# Substitutions in a nanobody designed against acyl carrier protein

The starting design is a 121-residue nanobody (VHH), modelled with all three CDR loops against an acidic, partly helical face of a bacterial acyl carrier protein.

Target sequence: MNDQMSLSNEIQTKVNDLFIKGFEIPSEKLTPTASLYEDLGLDSLDAVDMLVHLEETFKIKVDGERLMEVRTLQNVYDLVAEVARNAGSETVAQHAPALTANV

Starting nanobody: QVQLVESGGGSVQAGGSLRLSCAASGVISGIRRMGWFRQAPGKQREFVAAIIRIGGRTYYADSVKGRFTITRDNAKNTMYLQMDSLKPEDTAVYYCNAKRRDSSGNPESYWGQGTQVTVSS

A model of the two together, with the target as the first chain:
């Protein structure tokens, strides 16, 4: 109970810090319902870069297909919590093949 | 607000090298990512390489890994793409791109005019 609340807050704090420092998003835009693409202005390359940062920060491995399902900031929190709980990752995706341009 | 000027394009034989430059000017504070895209006739514009300002992490399309190198000279506000072992399929117009956020955090994307690269067999 308290430990799960503390872990959830720690995840949210670390993810938000990544978005502020790594993607220079103002903290006031970081609401759980914010759309990564539409509200926070990330594109597909940013999503790959975000995955690399998450894997390094939380020492986890995330399937790239799971990343494609993440739409909101709350979804990022939930993904990190789920993967950390499961402890079973495949590989670290440090480079993205063949990304399409997001103009 | 941001101007990007590419240079260094031209014609080379297969196996040759070129170095593209992209000079950024204007309101360049807040640029968080710079990169190169290319477009061959009849094809969609495709990603080539990018460099992230904070931390300096680089990304490459699979088709150019090991042959192309992106770097940045912060003192000159200039990004470079070193292209080695060029192939005819690298023939395209190469575009410089910059991503920034304005003071309100809204995303902005800027493009250069493009520079032609032609690789002959």
């Amino acid at each position: 109970m308290n430990d799960q609340m503390s872990l959830s807050n720690e995840i949210q704090t670390k993810v938000n810090d990544l978005f502020i420092k790594g993607f220079e998003i103002p903290s006031e835009k970081l609401t759980p319902t914010a759309s990564l693409y539409e509200d926070l202005g990330l594109d597909s390359l940013d999503a790959v870069d975000m995955l690399v940062h998450l894997e390094e920060t939380f020492k986890i491995k995330v399937d790239g297909e799971r990343l494609m399902e993440v739409r909101t900031l709350q979804n990022v929190y939930d993904l990190v919590a789920e993967v950390a709980r499961n402890a079973g990752s495949e590989t670290v995706a440090q480079h993205a093949p063949a990304l399409t341009a997001n103009v | 607000q941001v101007q990007l000027v590419e240079s260094g394009g031209g014609s080379v034989q297969a196996g040759g090298s070129l170095r593209l430059s992209c000079a950024a000017s204007g309101v360049i504070s807040g640029i968080r990512r710079m990169g190169w895209f290319r477009q061959a006739p009849g094809k969609q514009r495709e990603f080539v390489a990018a460099i992230i300002r904070i931390g300096g992490r680089t990304y490459y399309a699979d088709s150019v890994k090991g042959r192309f190198t992106i770097t940045r000279d912060n003192a000159k506000n200039t990004m470079y793409l070193q292209m080695d072992s060029l192939k005819p399929e690298d023939t395209a117009v190469y575009y410089c791109n910059a991503k920034r956020r304005d003071s309100s955090g809204n995303p902005e994307s800027y493009w250069g005019q493009g520079t032609q690269v032609t690789v002959s067999s």

Every structure and outcome here is computed rather than measured, with each effect reflecting how a model rates the predicted interface. Residues are numbered sequentially along each chain, not by an antibody scheme.

In CDR1, Arg32 forms a salt bridge with target Asp46, while Arg33 pairs with target Asp43 and Asp46. Arg33 and framework Phe47 both rest on target Leu45. In CDR2, Ile52, Arg57 and Tyr59 meet the helix around target Asp49, and Arg53 and Ile54 lie at target Glu24. In CDR3, Lys99 pairs with target Asp43, and Arg101, Gly105, Asn106 and Pro107 touch the neighboring loops and target Lys29.

Each mutant is made from, and compared with, the template, meaning the best design so far.

## Mutant 1: Ile54 to Tyr

Changing Ile54 to Tyr in CDR2 leaves the ranking essentially unchanged. The isoleucine lies against target Glu24, whereas the larger tyrosine contacts target Lys21, Gly22 and His53. One patch seems to be traded for another of similar worth, and the starting design remains the template.

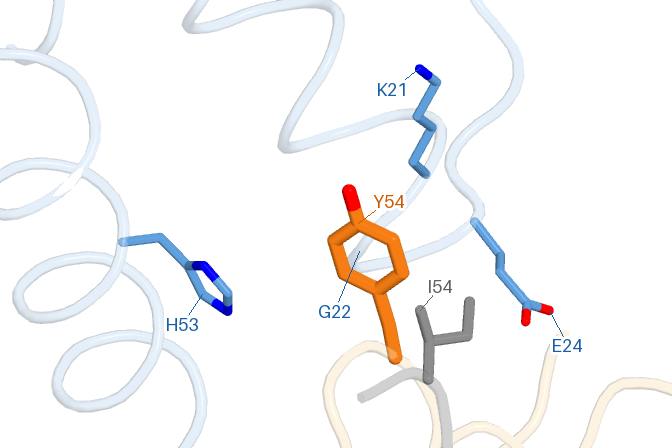
Ile54 to Tyr near target Lys21, Gly22, Glu24 and His53, with the old side chain in gray, the new one in orange and target residues in blue. Throughout, dashed lines are the polar contacts of just the one model drawn; the text counts only contacts that most of the models share.

## Mutant 2: Ala50 to Pro and Arg57 to Pro

With Ala50 to Pro and Arg57 to Pro, both in CDR2, the mutant ranks far worse and has no reliable pose. In the template, Ala50 only grazes target Leu45, while Arg57 pairs with target Asp49 and Glu56 and leans on Val52. Proline cannot supply those salt bridges, and its ring restricts the backbone, so either substitution could also distort CDR2. Both are discarded.

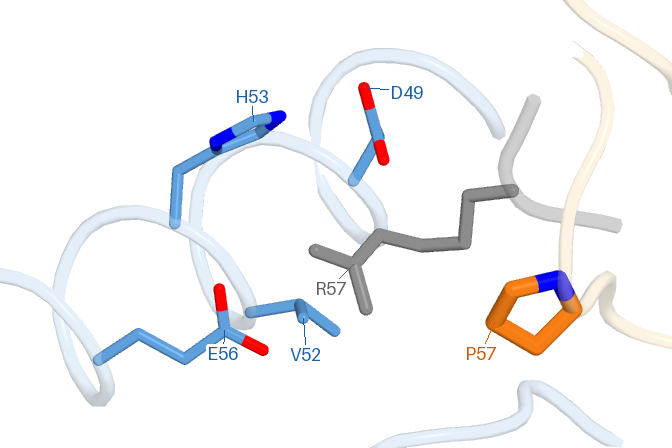
Arg57 to Pro, overlaid on the template's pose, with target Asp49, Val52, His53 and Glu56.

## Mutant 3: Thr58 to Asp and Arg101 to Asp

Thr58 to Asp in CDR2 and Arg101 to Asp in CDR3 are together predicted to destabilize the complex severely, leaving its arrangement uncertain. Thr58 has no consistent contact, but Arg101 hydrogen-bonds to the backbone of target Phe23 and Leu40 and lies along Ile25. Aspartate is shorter and cannot donate the same bonds. Both substitutions also bring negative charge toward an acidic target, which probably adds to the cost. The template stays.

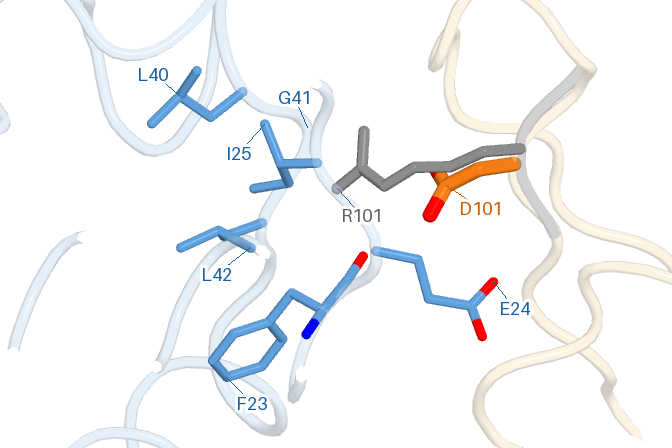
Arg101 to Asp beside target Phe23, Glu24, Ile25, Leu40, Gly41 and Leu42.

## Mutant 4: Arg33 to Tyr

The CDR1 substitution Arg33 to Tyr is expected to give a weaker binder. Tyrosine still covers target Leu45, but a hydrogen bond to target Asp43 replaces the salt bridges to Asp43 and Asp46. The nanobody's Arg32 gains a salt bridge with target Asp49, apparently without making up the difference. A neutral hydroxyl seems to be only a partial substitute for a positive charge between two carboxylates, and Arg33 is kept.

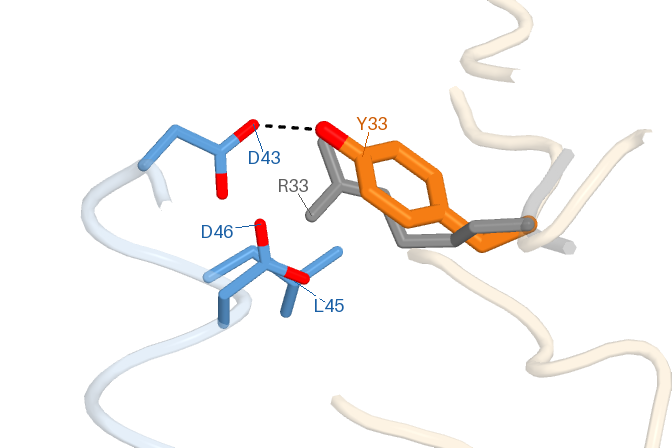
Arg33 to Tyr with target Asp43, Leu45 and Asp46.

## Mutant 5: Tyr59 to Phe and Pro107 to Ile

Combining Tyr59 to Phe in CDR2 with Pro107 to Ile in CDR3 gives a mutant that badly underperforms in silico. Phenylalanine stays on target Leu45 and Val48 but, lacking the hydroxyl, loses the hydrogen bond and packing at Asp49. Ile107 hardly reaches target Gly41, where the proline rested.

The pose also shifts. Ile54 gains contact with target Gly22, but the links from Arg57 to target Glu56, Lys99 to target Asp43 and Gly105 to target Lys29 disappear. Either substitution could be responsible, and neither is retained.

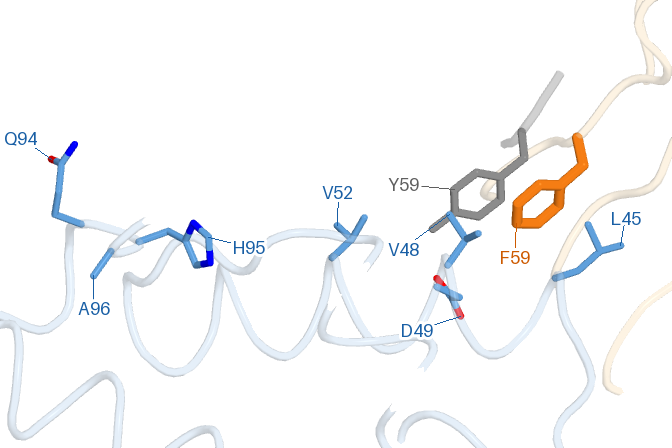
Tyr59 to Phe with target Leu45, Val48, Asp49 and Val52, along with Gln94 to Ala96.

## Mutant 6: Ile52 to Leu and Lys99 to Ser

Ile52 to Leu in CDR2, paired with Lys99 to Ser in CDR3, is expected to make a much weaker binder, and no dependable pose emerges. Leucine changes the branching of the side chain that sits against target Asp49. Serine removes the charge that pairs with target Asp43. The latter is chemically the larger change, although this mutant cannot separate the two. The template is unchanged.

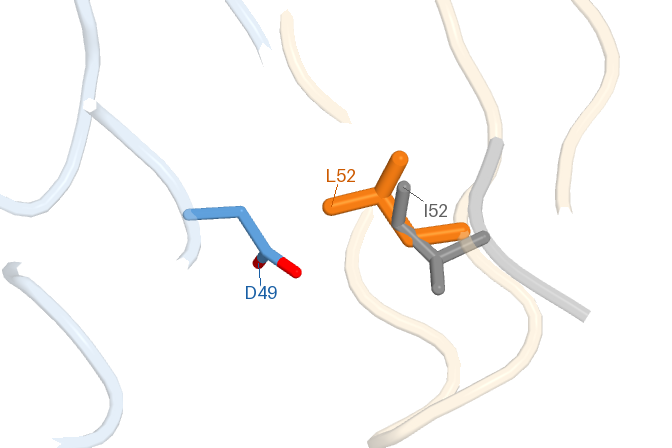
Ile52 to Leu, overlaid on the template's pose, next to target Asp49.

## Mutant 7: Arg33 to Met

On its own, Arg33 to Met ranks far worse, with no trustworthy placement on the target. Methionine is long enough that it might cover target Leu45, but it offers neither a charge nor a hydrogen-bond donor to Asp43 and Asp46. Arginine ranks above tyrosine here, and methionine does worst, which suggests that polar contact with these aspartates matters. Arg33 stays.

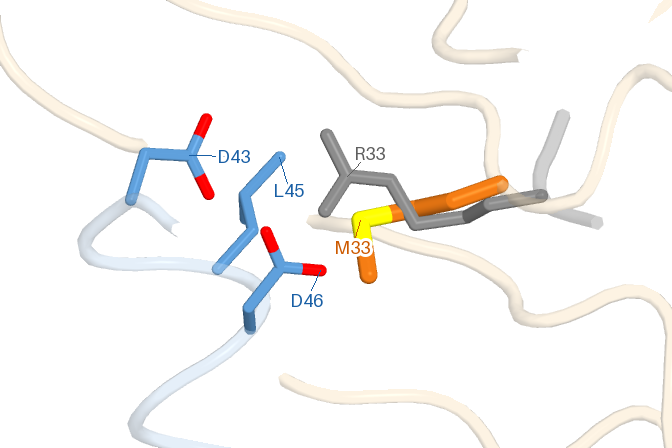
Arg33 to Met beside target Asp43, Leu45 and Asp46.

## Mutant 8: Ala50 to Val and Gly105 to Asp

The mutant carrying Ala50 to Val in CDR2 and Gly105 to Asp in CDR3 underperforms in silico. Neither new residue holds a consistent contact, so the light touch on target Leu45 and the backbone hydrogen bond to target Lys29 are gone. Tyr59 also leaves target Leu45, and Arg101 loses target Phe23 and Ile25, while Lys99 gains bonds to target Gly41 and Asp46. Glycine may allow a loop shape that aspartate disfavors, though the valine could contribute too. Both are dropped.

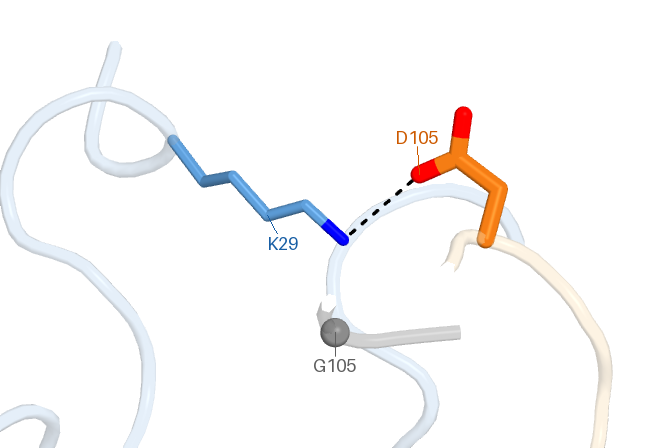
Gly105 to Asp near target Lys29, with the template overlaid on the mutant's pose.

## Mutant 9: Tyr59 to Val and Gly105 to Val

Tyr59 to Val together with Gly105 to Val is predicted to destabilize the complex greatly, and the pose is unresolved. Valine is probably too short to span target Leu45, Val48 and Asp49 as Tyr59 does, and it has no hydroxyl. At position 105, a branched side chain may strain the backbone that bonds to target Lys29. The template stands.

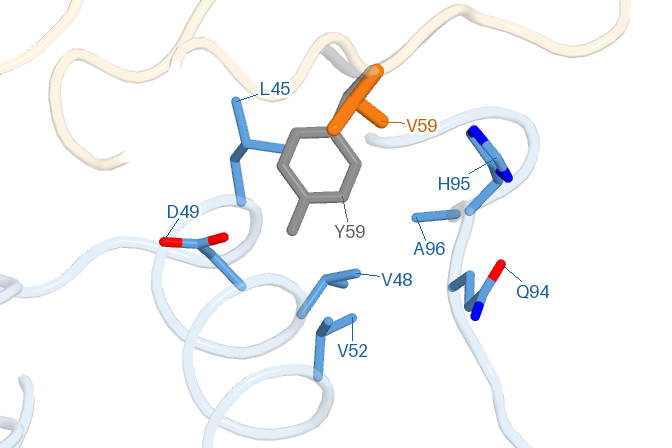
Tyr59 to Val, overlaid on the template's pose, with target Leu45, Val48, Asp49, Val52 and Gln94 to Ala96.

## Mutant 10: Arg32 to Gly and Gly105 to Arg

Making Arg32 to Gly in CDR1 and Gly105 to Arg in CDR3 yields a design that ranks far worse and cannot be placed with confidence. Gly32 has no side chain to offer target Asp46. Arg105 adds bulk and positive charge where the template approaches target Lys29, itself positive. Net charge is preserved, so the placement of side chains probably matters more than the total. Neither substitution goes forward.

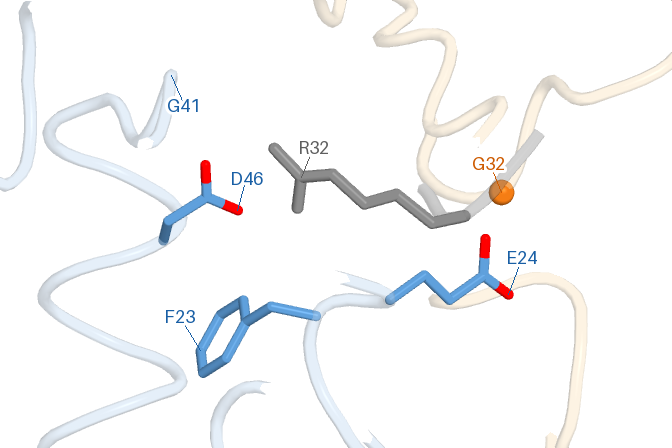
Arg32 to Gly with target Phe23, Glu24, Gly41 and Asp46.

## Mutant 11: Thr58 to Pro and Tyr59 to Arg

The adjacent CDR2 substitutions Thr58 to Pro and Tyr59 to Arg are expected to produce a weaker binder. Position 58 still makes no lasting contact. Arg59 keeps target Val48 and forms a salt bridge with Asp49, but gives up Leu45. Ile52 and Arg57 both lose target Asp49, and Arg57 also leaves target Val52.

New hydrogen bonds from Arg32 and Arg101 to the target backbone do not appear to compensate. Arg59 may simply displace its neighbors from the aspartate, or the proline may bend CDR2. The template is kept.

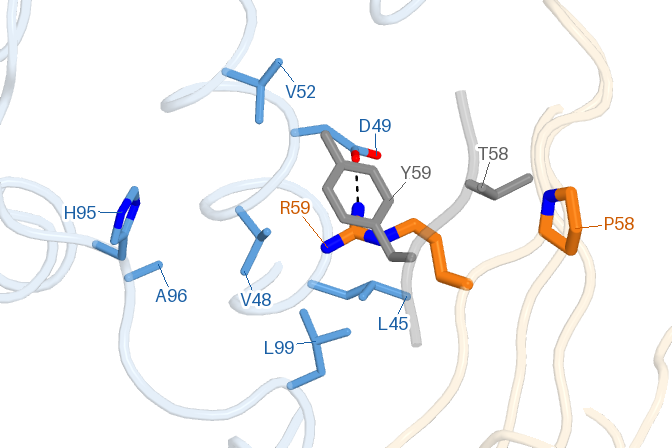
Thr58 to Pro and Tyr59 to Arg, with target Leu45, Val48, Asp49, Val52, His95, Ala96 and Leu99.

## Mutant 12: Arg32 to His and Ile52 to Phe

With Arg32 to His in CDR1 and Ile52 to Phe in CDR2, the mutant outperforms the template in silico. His32 exchanges the salt bridge to target Asp46 for a hydrogen bond and settles against target Phe23. Where isoleucine touches only target Asp49, Phe52 spreads over Phe23, Leu45, Asp46 and Asp49.

Nearby, Ile54 moves from target Glu24 to Gly22, Arg57 reaches target His53, and Arg101 rests on target Glu24. Asn106 and Pro107 lose their contacts. The gain plausibly comes from the two rings burying target Phe23, though their shares are unknown. This mutant becomes the template.

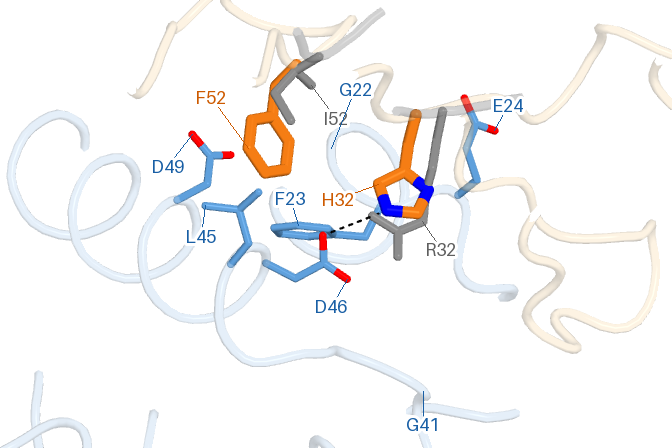
Arg32 to His and Ile52 to Phe among target Gly22, Phe23, Glu24, Gly41, Leu45, Asp46 and Asp49.

## Mutant 13: Ile54 to Pro and Tyr59 to Arg

Ile54 to Pro plus Tyr59 to Arg ranks far worse than the new template. Proline keeps the contact with target Gly22, but Arg59 holds only target Val48, where tyrosine also covers Leu45, Asp49 and Val52. His32 loses its hydrogen bond to target Asp46, and Phe52 pulls away from target Phe23 and Asp46. A stiffer loop, the missing Tyr59 ring or both may unseat this cluster. Both substitutions are set aside.

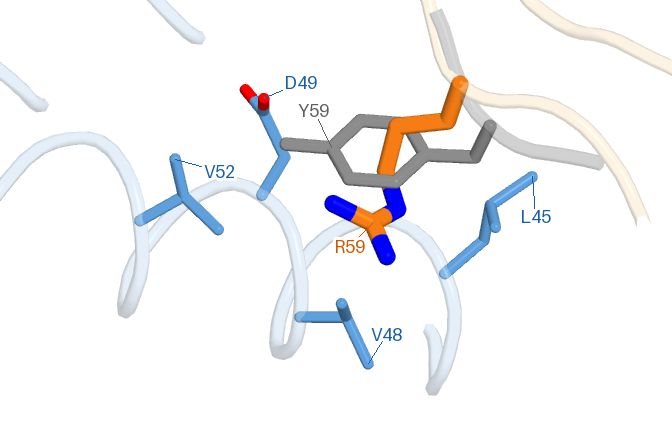
Tyr59 to Arg with target Leu45, Val48, Asp49 and Val52.

## Mutant 14: Phe52 to Glu and Arg57 to Lys

Together, Phe52 to Glu and Arg57 to Lys are predicted to destabilize the complex sharply, leaving no credible pose. Glutamate removes the ring from target Phe23 and Leu45 and would put a negative charge beside Asp46 and Asp49. Lysine retains the charge that Arg57 presents to target Asp49 and Glu56, with fewer options for hydrogen bonding. Repulsion at position 52 is the likelier cause, and the template is retained.

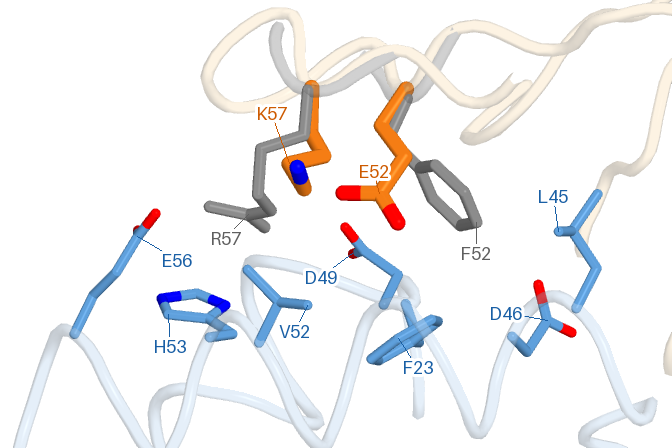
Phe52 to Glu and Arg57 to Lys, overlaid on the template's pose, with target Phe23, Leu45, Asp46, Asp49, Val52, His53 and Glu56.

## Mutant 15: Phe52 to Arg

The single substitution Phe52 to Arg is expected to give a far weaker binder. Arginine forms salt bridges with target Asp46 and Asp49 and still touches Phe23, but it loses Leu45. His32 also lets go of target Phe23 and Asp46, while Ile54, Asn106 and Pro107 return to their starting contacts. Even complementary charge fails to replace the ring, suggesting that this site rewards flat, nonpolar packing. Phe52 stays.

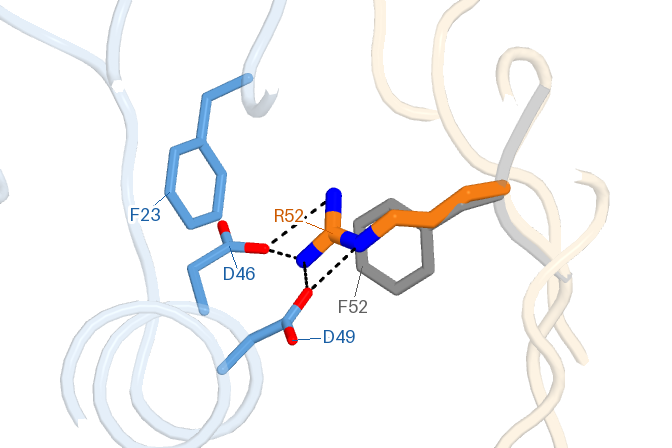
Phe52 to Arg with target Phe23, Asp46 and Asp49, the template being overlaid on the mutant's pose.

## Mutant 16: Ile54 to Tyr

Made on the current template, Ile54 to Tyr is predicted to stabilize the complex. Isoleucine touches only target Gly22, whereas tyrosine covers Leu18, Lys21, Gly22 and His53, and a backbone hydrogen bond links it to His53.

The same substitution is neutral in mutant 1, where it costs the contact with target Glu24. With His32 and Phe52 present, position 54 has already left that residue, and the ring seems better placed to add contacts. A substitution's value can thus depend on its neighbors. Tyr54 joins the template.

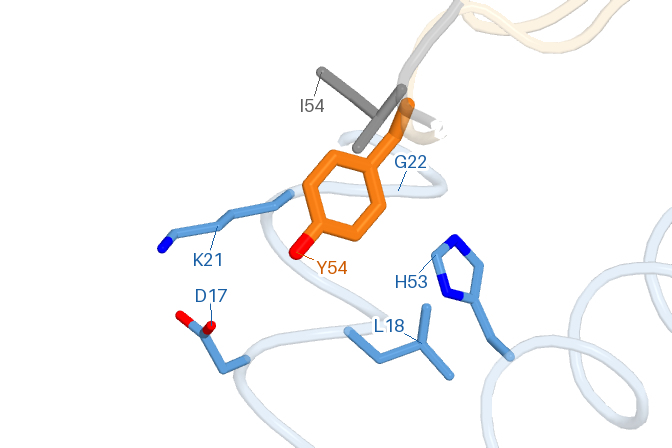
Ile54 to Tyr with target Asp17, Leu18, Lys21, Gly22 and His53.

## Mutant 17: Gly30 to Leu and Tyr59 to Lys

Gly30 to Leu in CDR1, combined with Tyr59 to Lys, ranks worse. Leucine makes fuller contact with target Glu24 than glycine does, but Lys59 keeps only target Val48, losing Leu45 and Asp49. Phe52 parts from target Phe23 and Arg101 from target Gly41, although Lys99 gains a salt bridge with target Asp46. The loss of tyrosine's ring and hydroxyl is a plausible cause, but an effect of the leucine cannot be excluded. Neither is carried forward.

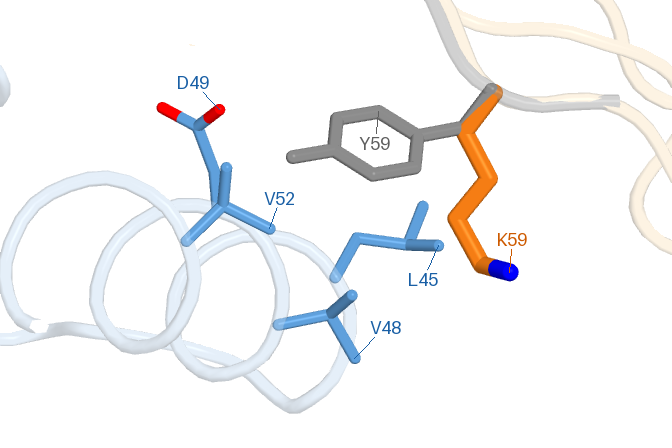
Tyr59 to Lys with target Leu45, Val48, Asp49 and Val52.

## Mutant 18: His32 to Tyr and Arg57 to Asn

His32 to Tyr along with Arg57 to Asn is expected to make a stronger binder. Tyr32 preserves the contact with target Phe23 and the hydrogen bond to Asp46, and now also lies against that aspartate. Asn57 makes just a hydrogen bond to target Asp49, giving up arginine's salt bridges and its contacts with target Val52 and His53. Arg101 no longer rests on target Gly41.

The larger ring at position 32 may fit more snugly, but the contacts alone do not explain the net gain. Both substitutions are adopted.

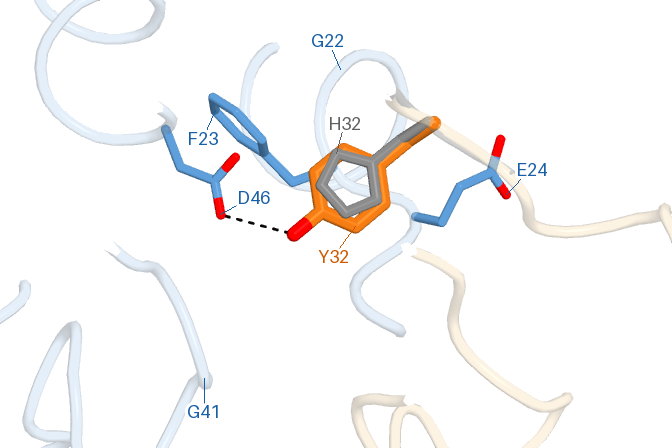
His32 to Tyr with target Gly22, Phe23, Glu24, Gly41 and Asp46.

## The resulting design

Mutant 18 is the best design overall. It carries Arg32 to Tyr, Ile52 to Phe, Ile54 to Tyr and Arg57 to Asn, ranks far better than the start, and has a confidently predicted interface.

Final nanobody: QVQLVESGGGSVQAGGSLRLSCAASGVISGIYRMGWFRQAPGKQREFVAAIFRYGGNTYYADSVKGRFTITRDNAKNTMYLQMDSLKPEDTAVYYCNAKRRDSSGNPESYWGQGTQVTVSS

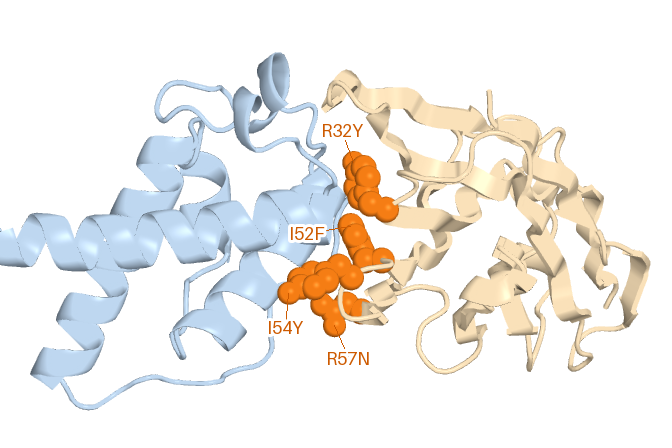
The final complex, with the target in pale blue, the nanobody in pale orange and side chains that differ from the start as orange spheres.

## What this target wants from a binder

The predictions favor aromatic packing combined with well-placed positive charges. On the nanobody, Tyr32 and Phe52 cover target Phe23 and Asp46, Tyr54 fills the patch between target Leu18 and His53, and Tyr59 lies along the helix from target Leu45 to Val52 while bonding to Asp49. Framework Phe47 adds cover for target Leu45. A short, neutral hydrogen-bonding residue can serve at position 57.

Positive charge is best supported at Arg33, facing target Asp43 and Asp46. The final design also keeps Lys99 at target Asp43, Arg101 on the backbone of target Phe23 and Leu40, Gly105 beside target Lys29, and the untested Arg53 at target Glu24.

The predictions disfavor removing the charge at position 33 or putting a charge at position 52. Mutants that replace Tyr59, Lys99, Arg101 or Gly105, add acidic residues, or introduce proline into CDR2 also rank worse, though each carries a second substitution. Acidic as this target is, an extra salt bridge is not predicted to make up for losing a well-seated ring.